Researcher: The target is 6,7-dimethyl-8-ribityllumazine synthase from unclassified Candidatus Omnitrophota.

Target sequence: MRITPSISGRRRRNLVTSSTSDRTPSGHLTGRRPVTLDARRKRFGIVVSRFNEFITKRLLASALETLLAHGASPRAVETVWVPGALEVPQVAKWLARRKKFDALIILSCILRGDTIHFDCVSNEIIRGISQAALETGMPIASGIILADRLEQAIDRTGLKMGNKGAQAALAAIEMASLNKLLGRAR

Starting minibinder: DDEYNYEGQIIEEVQKGNKLYVRVISLAYTKDGKRVKLRLDYVLELDEFDNIIDIKLLKKEEL

The two are predicted to dock like this:
């Protein structure tokens, strides 16, 4: 494609990706052209908790595979391990403040077990992540498993109920693109 | 009238071939409110890419 700019107009044209956000009239966000799932030239931060690591390491592997399959460079993905889910919102906020990522991905697994506070802890983690995203403007996609039994968690690790790691990576790619269109205009 | 089975801490994880054996200590409550501690032994099946493709409970014991 030429970029020979005998053309001035302000627009961007096109192009590099094979999927087309092609000649849809500019400014029509209500059209039926969804944001492409293109992870090229995007940077991602992943916060993964070590508690229930046998599950979360597989969520991480699936998230990484998904990002790479959509064009992310391995060098553009940074992973931070934290001890447990309660450390996630703080670290997510720290990463978001660095303003080097286009989106963050949270991977965690909380089994109902030794704590009678399961519902409270689960709500606080979700609230903390949502608050960090709103306060910083950073898209934060959640791949958090909240389950009563191990079978339920495994069902969400790529078995009967899909893969939470892969789903979170897809959401992060889409939100990074939407942020570019709607949130990072300045 | 099911037992409330609260999955707790994974305490053992041993891989043998394409099988992963996982032992969980769990706290559960009976329908009359008694607290019991359970040991749950699972076997997970792995494919060649280390994905979990099946899970079965092998044994449940009250401690």
């Amino acid at each position: 494609m030429r970029i020979t700019p005998s053309i001035s107009g302000r627009r961007r044209r096109n192009l590099v990706t094979s999927s087309t956000s092609d000649r849809t009239p500019s400014g029509h966000l209500t059209g039926r052209r969804p944001v492409t799932l293109d992870a090229r030239r995007k940077r991602f931060g992943i916060v993964v908790s070590r508690f229930n690591e046998f599950i979360t390491k597989r969520l991480l592997a699936s998230a990484l595979e998904t990002l790479l399959a959509h064009g992310a460079s391995p060098r553009a993905v940074e992973t931070v391990w934290v001890p447990g889910a309660l450390e996630v919102p703080q670290v997510a906020k720290w990463l978001a403040r660095r303003k080097k990522f286009d989106a963050l991905i949270i991977l965690s697994c909380i089994l109902r077990g030794d704590t009678i506070h399961f519902d409270c802890v689960s709500n606080e983690i979700i609230r903390g992540i949502s608050q960090a995203a709103l306060e910083t403007g950073m898209p934060i996609a959640s791949g958090i498993i909240l389950a009563d039994r191990l079978e339920q968690a495994i069902d969400r690790t790529g078995l009967k109920m899909g893969n939470k790691g892969a789903q979170a990576a897809l959401a992060a790619i889409e939100m990074a693109s939407l942020n570019k269109l709607l949130g990072r205009a300045r | 009238d099911d037992e409330y089975n609260y999955e707790g801490q994974i305490i053992e994880e041993v891989q043998k071939g394409n099988k992963l054996y996982v032992r969980v200590i769990s706290l559960a409550y009976t329908k009359d409110g008694k607290r019991v501690k359970l040991r749950l032994d699972y076997v997970l099946e792995l494919d060649e890419f280390d994905n979990i493709i099946d899970i079965k409970l092998l044994k449940k014991e009250e401690l």

Modeller: The structures and binding effects discussed here all come from prediction, not measurement.

Researcher: Binder Tyr6 grazes target Arg112, Gly113 and Asp148, while binder Leu44 rests against target Phe54 and Ile154. How would binding shift with Tyr6Phe and Leu44Phe?

Modeller: It would likely weaken, so the starting design remains the running best. No reliable pose emerges. A ring at 44 may crowd its hydrophobic neighbours, but either substitution could be responsible.

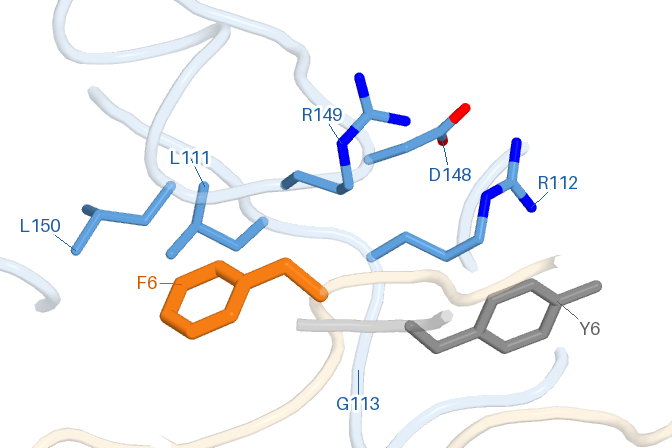
Tyr6Phe near target Arg112, Gly113 and Asp148, with the old side chain gray, the new one orange and target residues blue. In every panel, a dashed line is a polar contact in that particular model; the discussion ignores those that don't recur across predictions.

Researcher: Binder Glu7 makes a backbone hydrogen bond with target Arg112, and binder Val22 contacts target Phe54. Would Glu7Phe with Val22Trp bind better or worse?

Modeller: About the same, by prediction, and neither is kept. In a shifted pose, Phe7 retains that bond and meets target Phe51 and Gly113, while Trp22 reaches target Ile55 and Leu150. Binder Leu20 leaves target Phe54, so gains and losses may cancel.

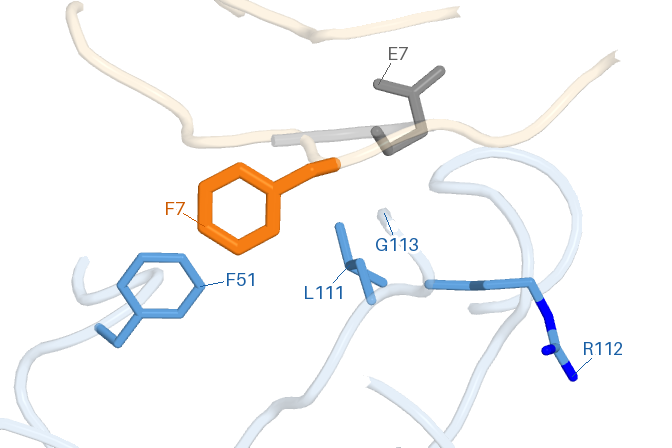
Glu7Phe beside target Phe51, Arg112 and Gly113.

Researcher: Verdict on Glu7Asp, at that same backbone contact, with Leu46Gln, where the leucine only brushes target Arg58?

Modeller: Detrimental in the model, so both are dropped. The binder has no dependable placement. Aspartate suits strands poorly, which might matter at 7, but the effects cannot be separated.

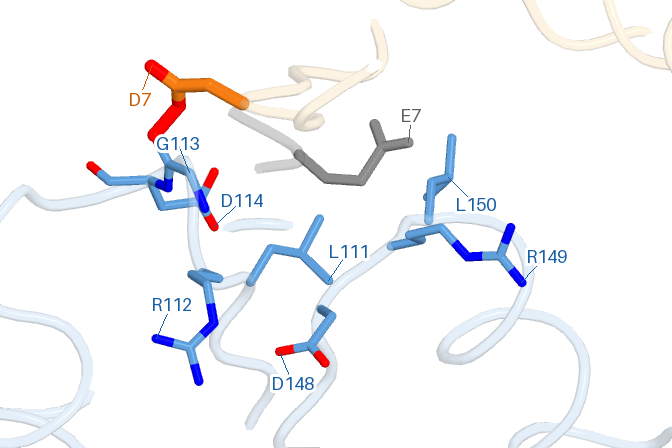
Glu7Asp near target Arg112, Gly113 and Asp114.

Researcher: Binder Leu44 touches target Phe54 and Ile154, and binder Asp50 holds target Arg58 by a salt bridge and a backbone hydrogen bond. Is Leu44Gly with Asp50Pro beneficial, detrimental or neutral?

Modeller: Predicted detrimental, and discarded. The pose becomes uncertain. Glycine removes a hydrophobic side chain and proline removes a charge, so either could cost an anchor.

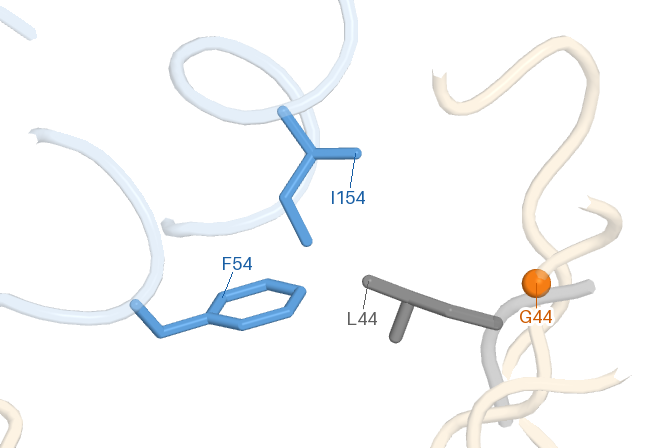
Leu44Gly beside target Phe54 and Ile154.

Researcher: Binder Asn51 has no consistent contact. Would Asn51Gln hurt the grip on the target?

Modeller: No, predicted binding holds steady, and the starting design stays. The pose moves, and the longer amide skims target residues including Arg58, Ala61 and Ser62, probably too lightly to matter.

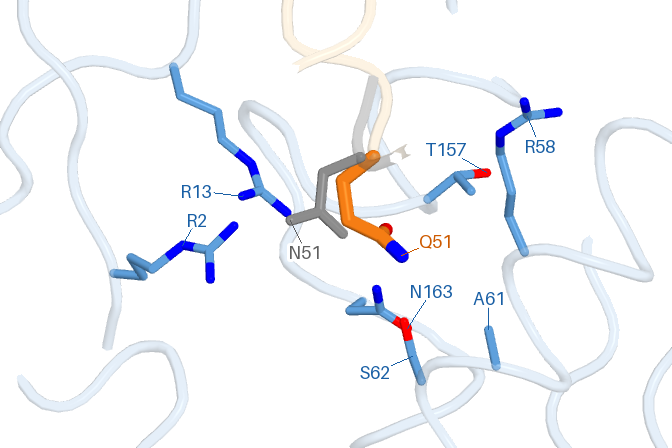
Asn51Gln near target Arg58, Ala61 and Ser62.

Researcher: How would binding shift if Asn51Gln came with Glu7Ile, replacing the residue whose backbone bonds to target Arg112?

Modeller: It would probably strengthen, making this the running best. Ile7 lies against target Arg112 and Gly113, binder Ile10 gains target Leu111, and Gln51 still makes only glancing contacts. Since Asn51Gln alone is neutral, strand-favouring isoleucine is the likelier contributor, though the two may cooperate.

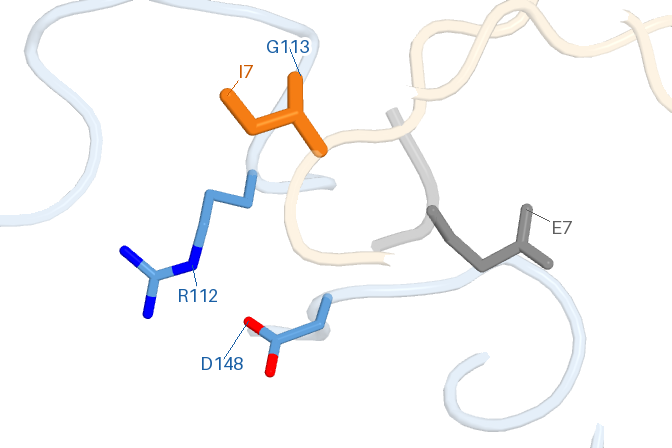
Glu7Ile beside target Arg112, Gly113 and Asp148.

Researcher: Binder Gln9 lacks a lasting contact, and binder Leu44 sits on target Phe54 and Ile154. Would Gln9Met with Leu44Ala bind better or worse than the running best?

Modeller: Far worse, the model suggests, so neither stays. No convincing pose appears. Phenylalanine, glycine and alanine at 44 all accompany losses, hinting that leucine's size fits here, although each comes with another substitution.

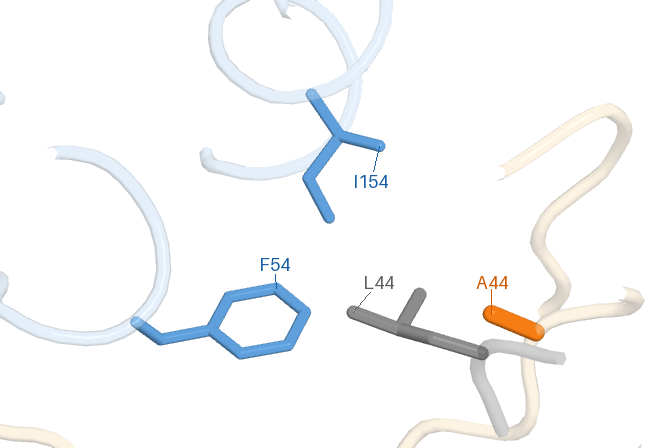
Leu44Ala beside target Phe54 and Ile154.

Researcher: Binder Ile7 contacts target Arg112 and Gly113, and binder Val22 contacts target Phe54 and Leu150. Verdict on Ile7His with Val22Trp?

Modeller: Strongly detrimental in the prediction, and not adopted. The complex is poorly defined. Trp22 is tolerated alongside Phe7 in the starting design, so the more polar histidine is a suspect, but tryptophan may also fit this background badly.

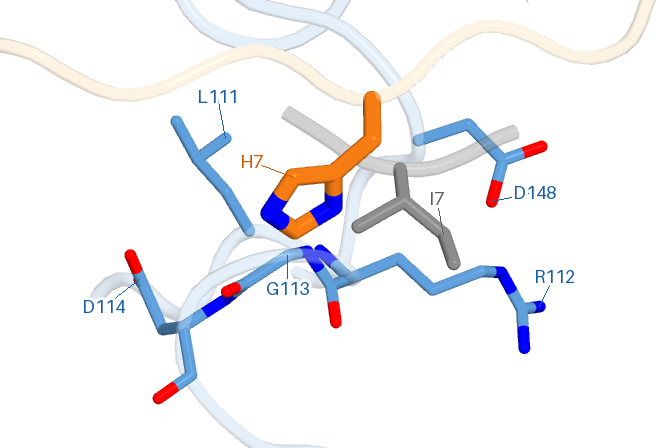
Ile7His near target Arg112, Gly113 and Asp114.

Researcher: Binder Gly8 lightly touches target Leu111 through Asp114, and Asp148. Which label fits Gly8Gln: beneficial, detrimental or neutral?

Modeller: Beneficial, by a large predicted margin, and it joins the running best. Gln8 forms backbone-to-backbone hydrogen bonds with target Gly113 and Asp148, leans on Arg149 and hydrogen-bonds to the Leu150 backbone. Binder Ile10 also gains target Leu150, and binder Gln15 bonds to target Arg58, although binder Tyr42 loses its bond to target Glu151 and binder Leu44 slips off target Phe54. Glutamine probably steadies the strand while reaching backbone groups that glycine cannot.

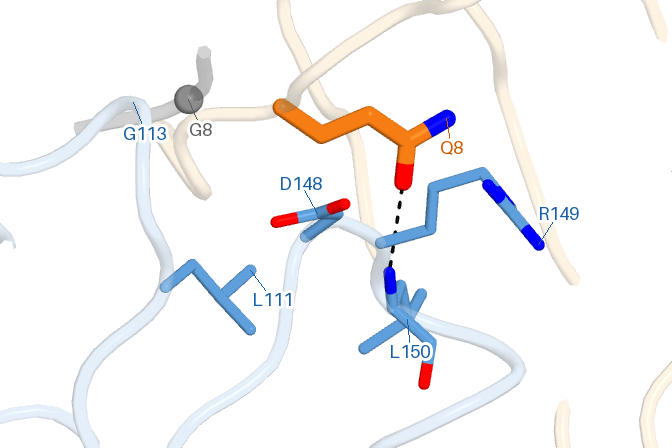
Gly8Gln among target Gly113, Asp148, Arg149 and Leu150.

Researcher: Binder Glu13 lies on target Phe54, and binder Ile55 on target Leu150, Glu151 and Ile154. Would Glu13Asp with Ile55Tyr hurt the grip?

Modeller: No, it is expected to improve, and both carry forward. Asp13 keeps the Phe54 contact. Tyr55 gives up Leu150 but spans target Glu151, Ile154, Asp155 and Leu159, hydrogen-bonding to Asp155, and binder Tyr42 regains its bond to target Glu151. A ring tipped with a hydroxyl plausibly suits this mixed hydrophobic and acidic surface, though neither substitution is isolated.

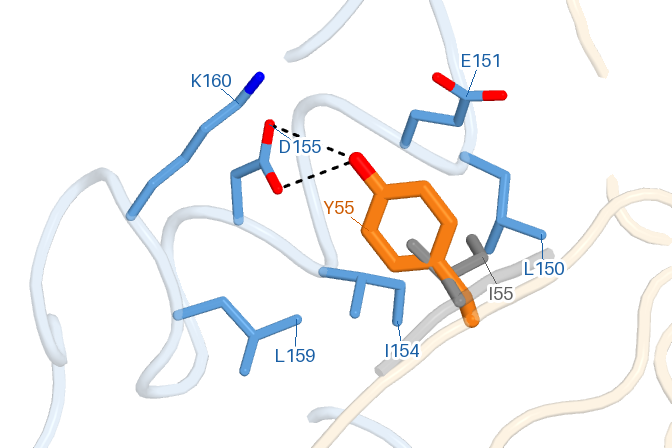
Ile55Tyr beside target Glu151, Ile154, Asp155 and Leu159.

Researcher: Binder Gln15 hydrogen-bonds to target Arg58. How would binding shift with Gln15Glu?

Modeller: It would probably not shift, so Gln15 stays. Glutamate forms salt bridges with target Lys57 and Arg58, and binder Gln51 bonds to target Ser62. The cost of stripping water from these charges may offset their attraction.

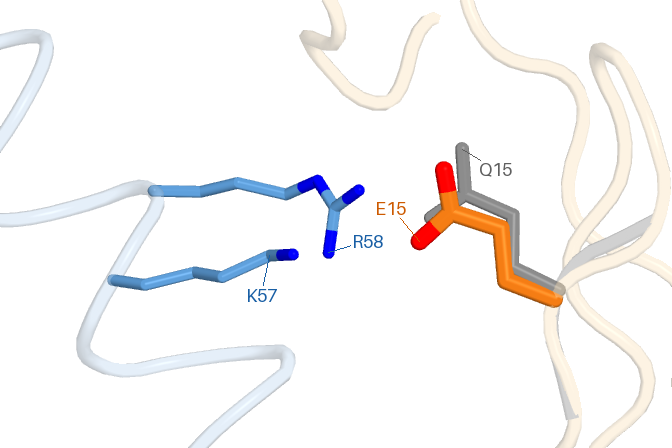
Gln15Glu beside target Lys57 and Arg58.

Researcher: Binder Asn5 makes no regular contact. Would Asn5Pro together with Gln15Glu bind better or worse?

Modeller: Neither; the prediction is about level, and the running best stands. The salt bridges recur, and Pro5 meets target Arg149 as binder Tyr6 leaves it, apparently an even trade.

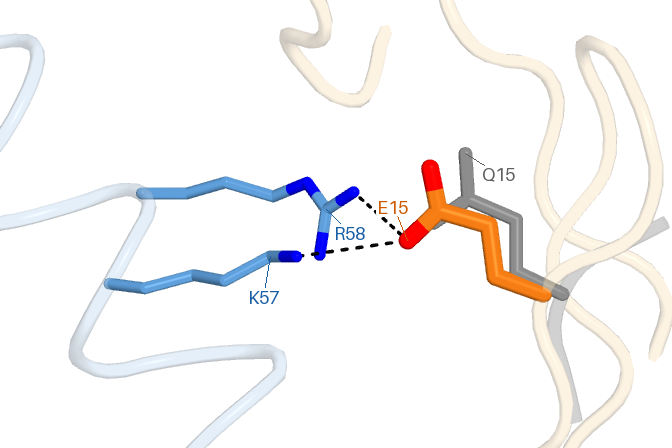
Gln15Glu, in the variant with Asn5Pro, beside target Lys57 and Arg58.

Researcher: Binder Gln9 now rests on target Gly113. Verdict on Gln9Ile?

Modeller: Detrimental as modelled, so Gln9 remains. Isoleucine keeps that contact, but binder Gln8 loses its backbone bond to target Asp148. The branched side chain may nudge its neighbour out of alignment.

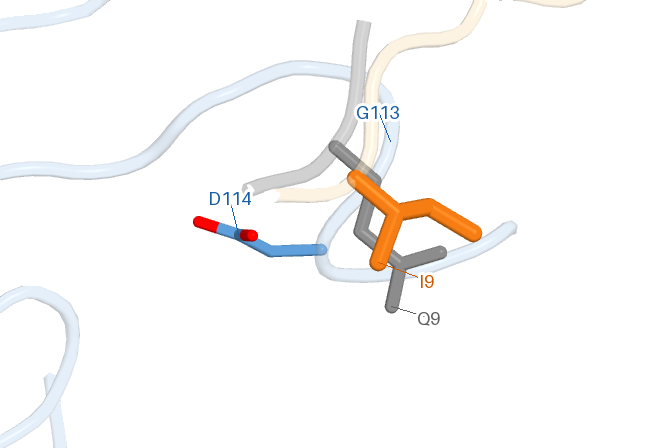
Gln9Ile beside target Gly113 and Asp114.

Researcher: Binder Ile10 touches target Phe54, Leu111 and Leu150. Is Ile10Val beneficial, detrimental or neutral?

Modeller: Predicted neutral, and Ile10 is retained. Valine reaches only Phe54, suggesting that the other two contacts add little.

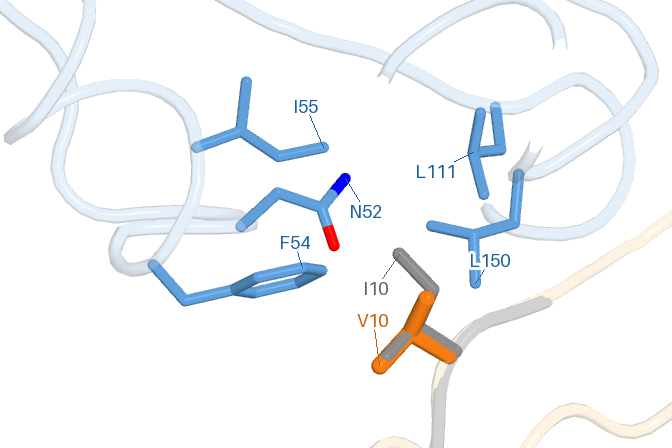
Ile10Val among target Phe54, Leu111 and Leu150.

Researcher: Binder Leu20 sits against target Phe54, and binder Gln51 now hydrogen-bonds to the backbone of target Arg58. Would Leu20Ile with Gln51Asn hurt the grip?

Modeller: Yes, predicted binding weakens sharply, and both are set aside. Ile20 merely skims target Phe54 and Arg58, and Asn51 makes no stable contact. Binder Gln9 gains bonds to the target backbone, but binder Gln8 loses target Asp148 and Arg149. Reduced reach at either substituted position could be unsettling the interface.

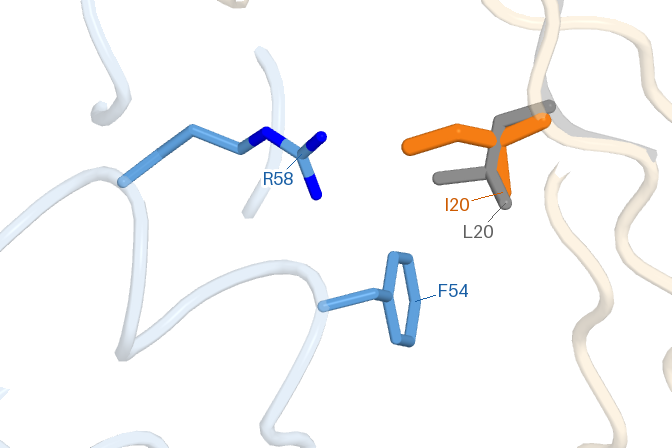
Leu20Ile beside target Phe54 and Arg58.

Researcher: Binder Tyr42 covers target Leu150 and Glu151, bonding to the latter, while binder Tyr55 spans target Glu151, Ile154, Asp155 and Leu159. How would binding shift with Tyr42Leu and Tyr55Lys?

Modeller: It would likely weaken greatly, so both tyrosines stay. Leu42 touches only Leu150. Lys55 forms a salt bridge with Asp155 but misses Leu159, and binder Ile52 loses target Ile154. One charge pair seemingly cannot replace two rings and their hydroxyls, though each tyrosine's share is unknown.

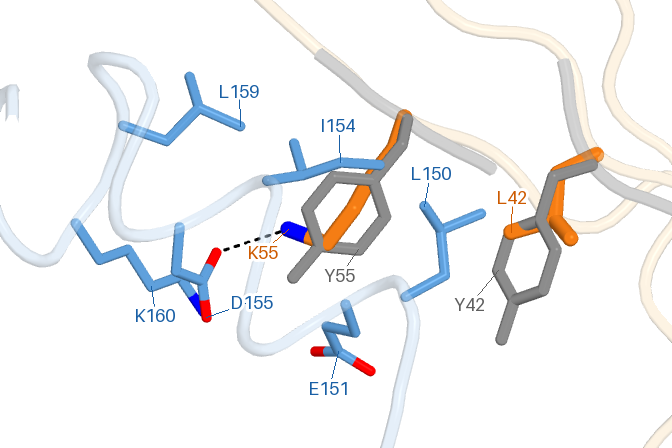
Tyr55Lys and Tyr42Leu near target Leu150, Glu151, Ile154 and Asp155.

Researcher: Binder Gln8 engages target Gly113, Asp148, Arg149 and Leu150, whereas binder Asp54 only brushes target Leu159. Would Gln8Asn with Asp54Asn bind better or worse?

Modeller: Far worse in the prediction, and neither is kept. Asn8 just grazes target Arg112 and Gly113, and binder residues 7, 9 and 10 also lose contacts. Asn54 still brushes target Leu159, so the shorter amide at 8 is the likelier cause, though it is not tried alone.

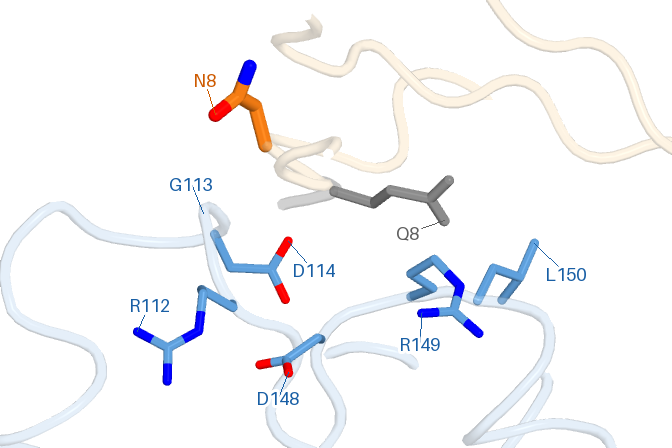
Gln8Asn near target Arg112, Gly113 and Asp148.

Researcher: Which design comes out best overall?

Modeller: The one carrying Glu7Ile, Gly8Gln, Glu13Asp, Asn51Gln and Ile55Tyr. It has a confidently modelled interface and is predicted to bind far better than the start.

Final sequence: DDEYNYIQQIIEDVQKGNKLYVRVISLAYTKDGKRVKLRLDYVLELDEFDQIIDYKLLKKEEL

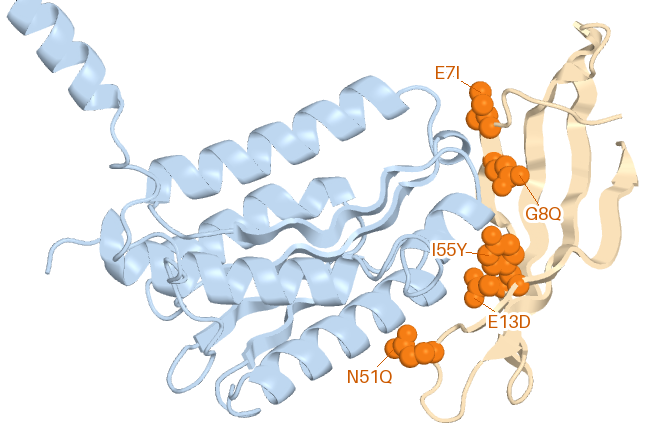
The final complex, with the target pale blue, the binder pale orange and side chains that differ from the start as orange spheres.

Researcher: What does this target want from a binder?

Modeller: The predictions favour a strand hydrogen-bonded to the target backbone at Gly113 and Asp148. Glutamine at binder position 8 has the clearest support, flanked by isoleucine at 7 and glutamine at 9. They also favour aliphatic side chains at binder positions 10, 20, 22 and 44 around target Phe54, and tyrosines at 42 and 55, whose rings cover the helix around target Ile154 while their hydroxyls reach Glu151 and Asp155. Binder Gln15, Asp50 and Gln51 supply polar partners for target Arg58, but extra salt bridges from position 15 bring no predicted gain.

They argue against glycine at binder position 8 and isoleucine at 9. More tentatively, since the evidence comes from paired substitutions, they disfavour asparagine at 8, aspartate or histidine at 7, resizing Leu44, swapping Leu20 for isoleucine and giving up the two tyrosines.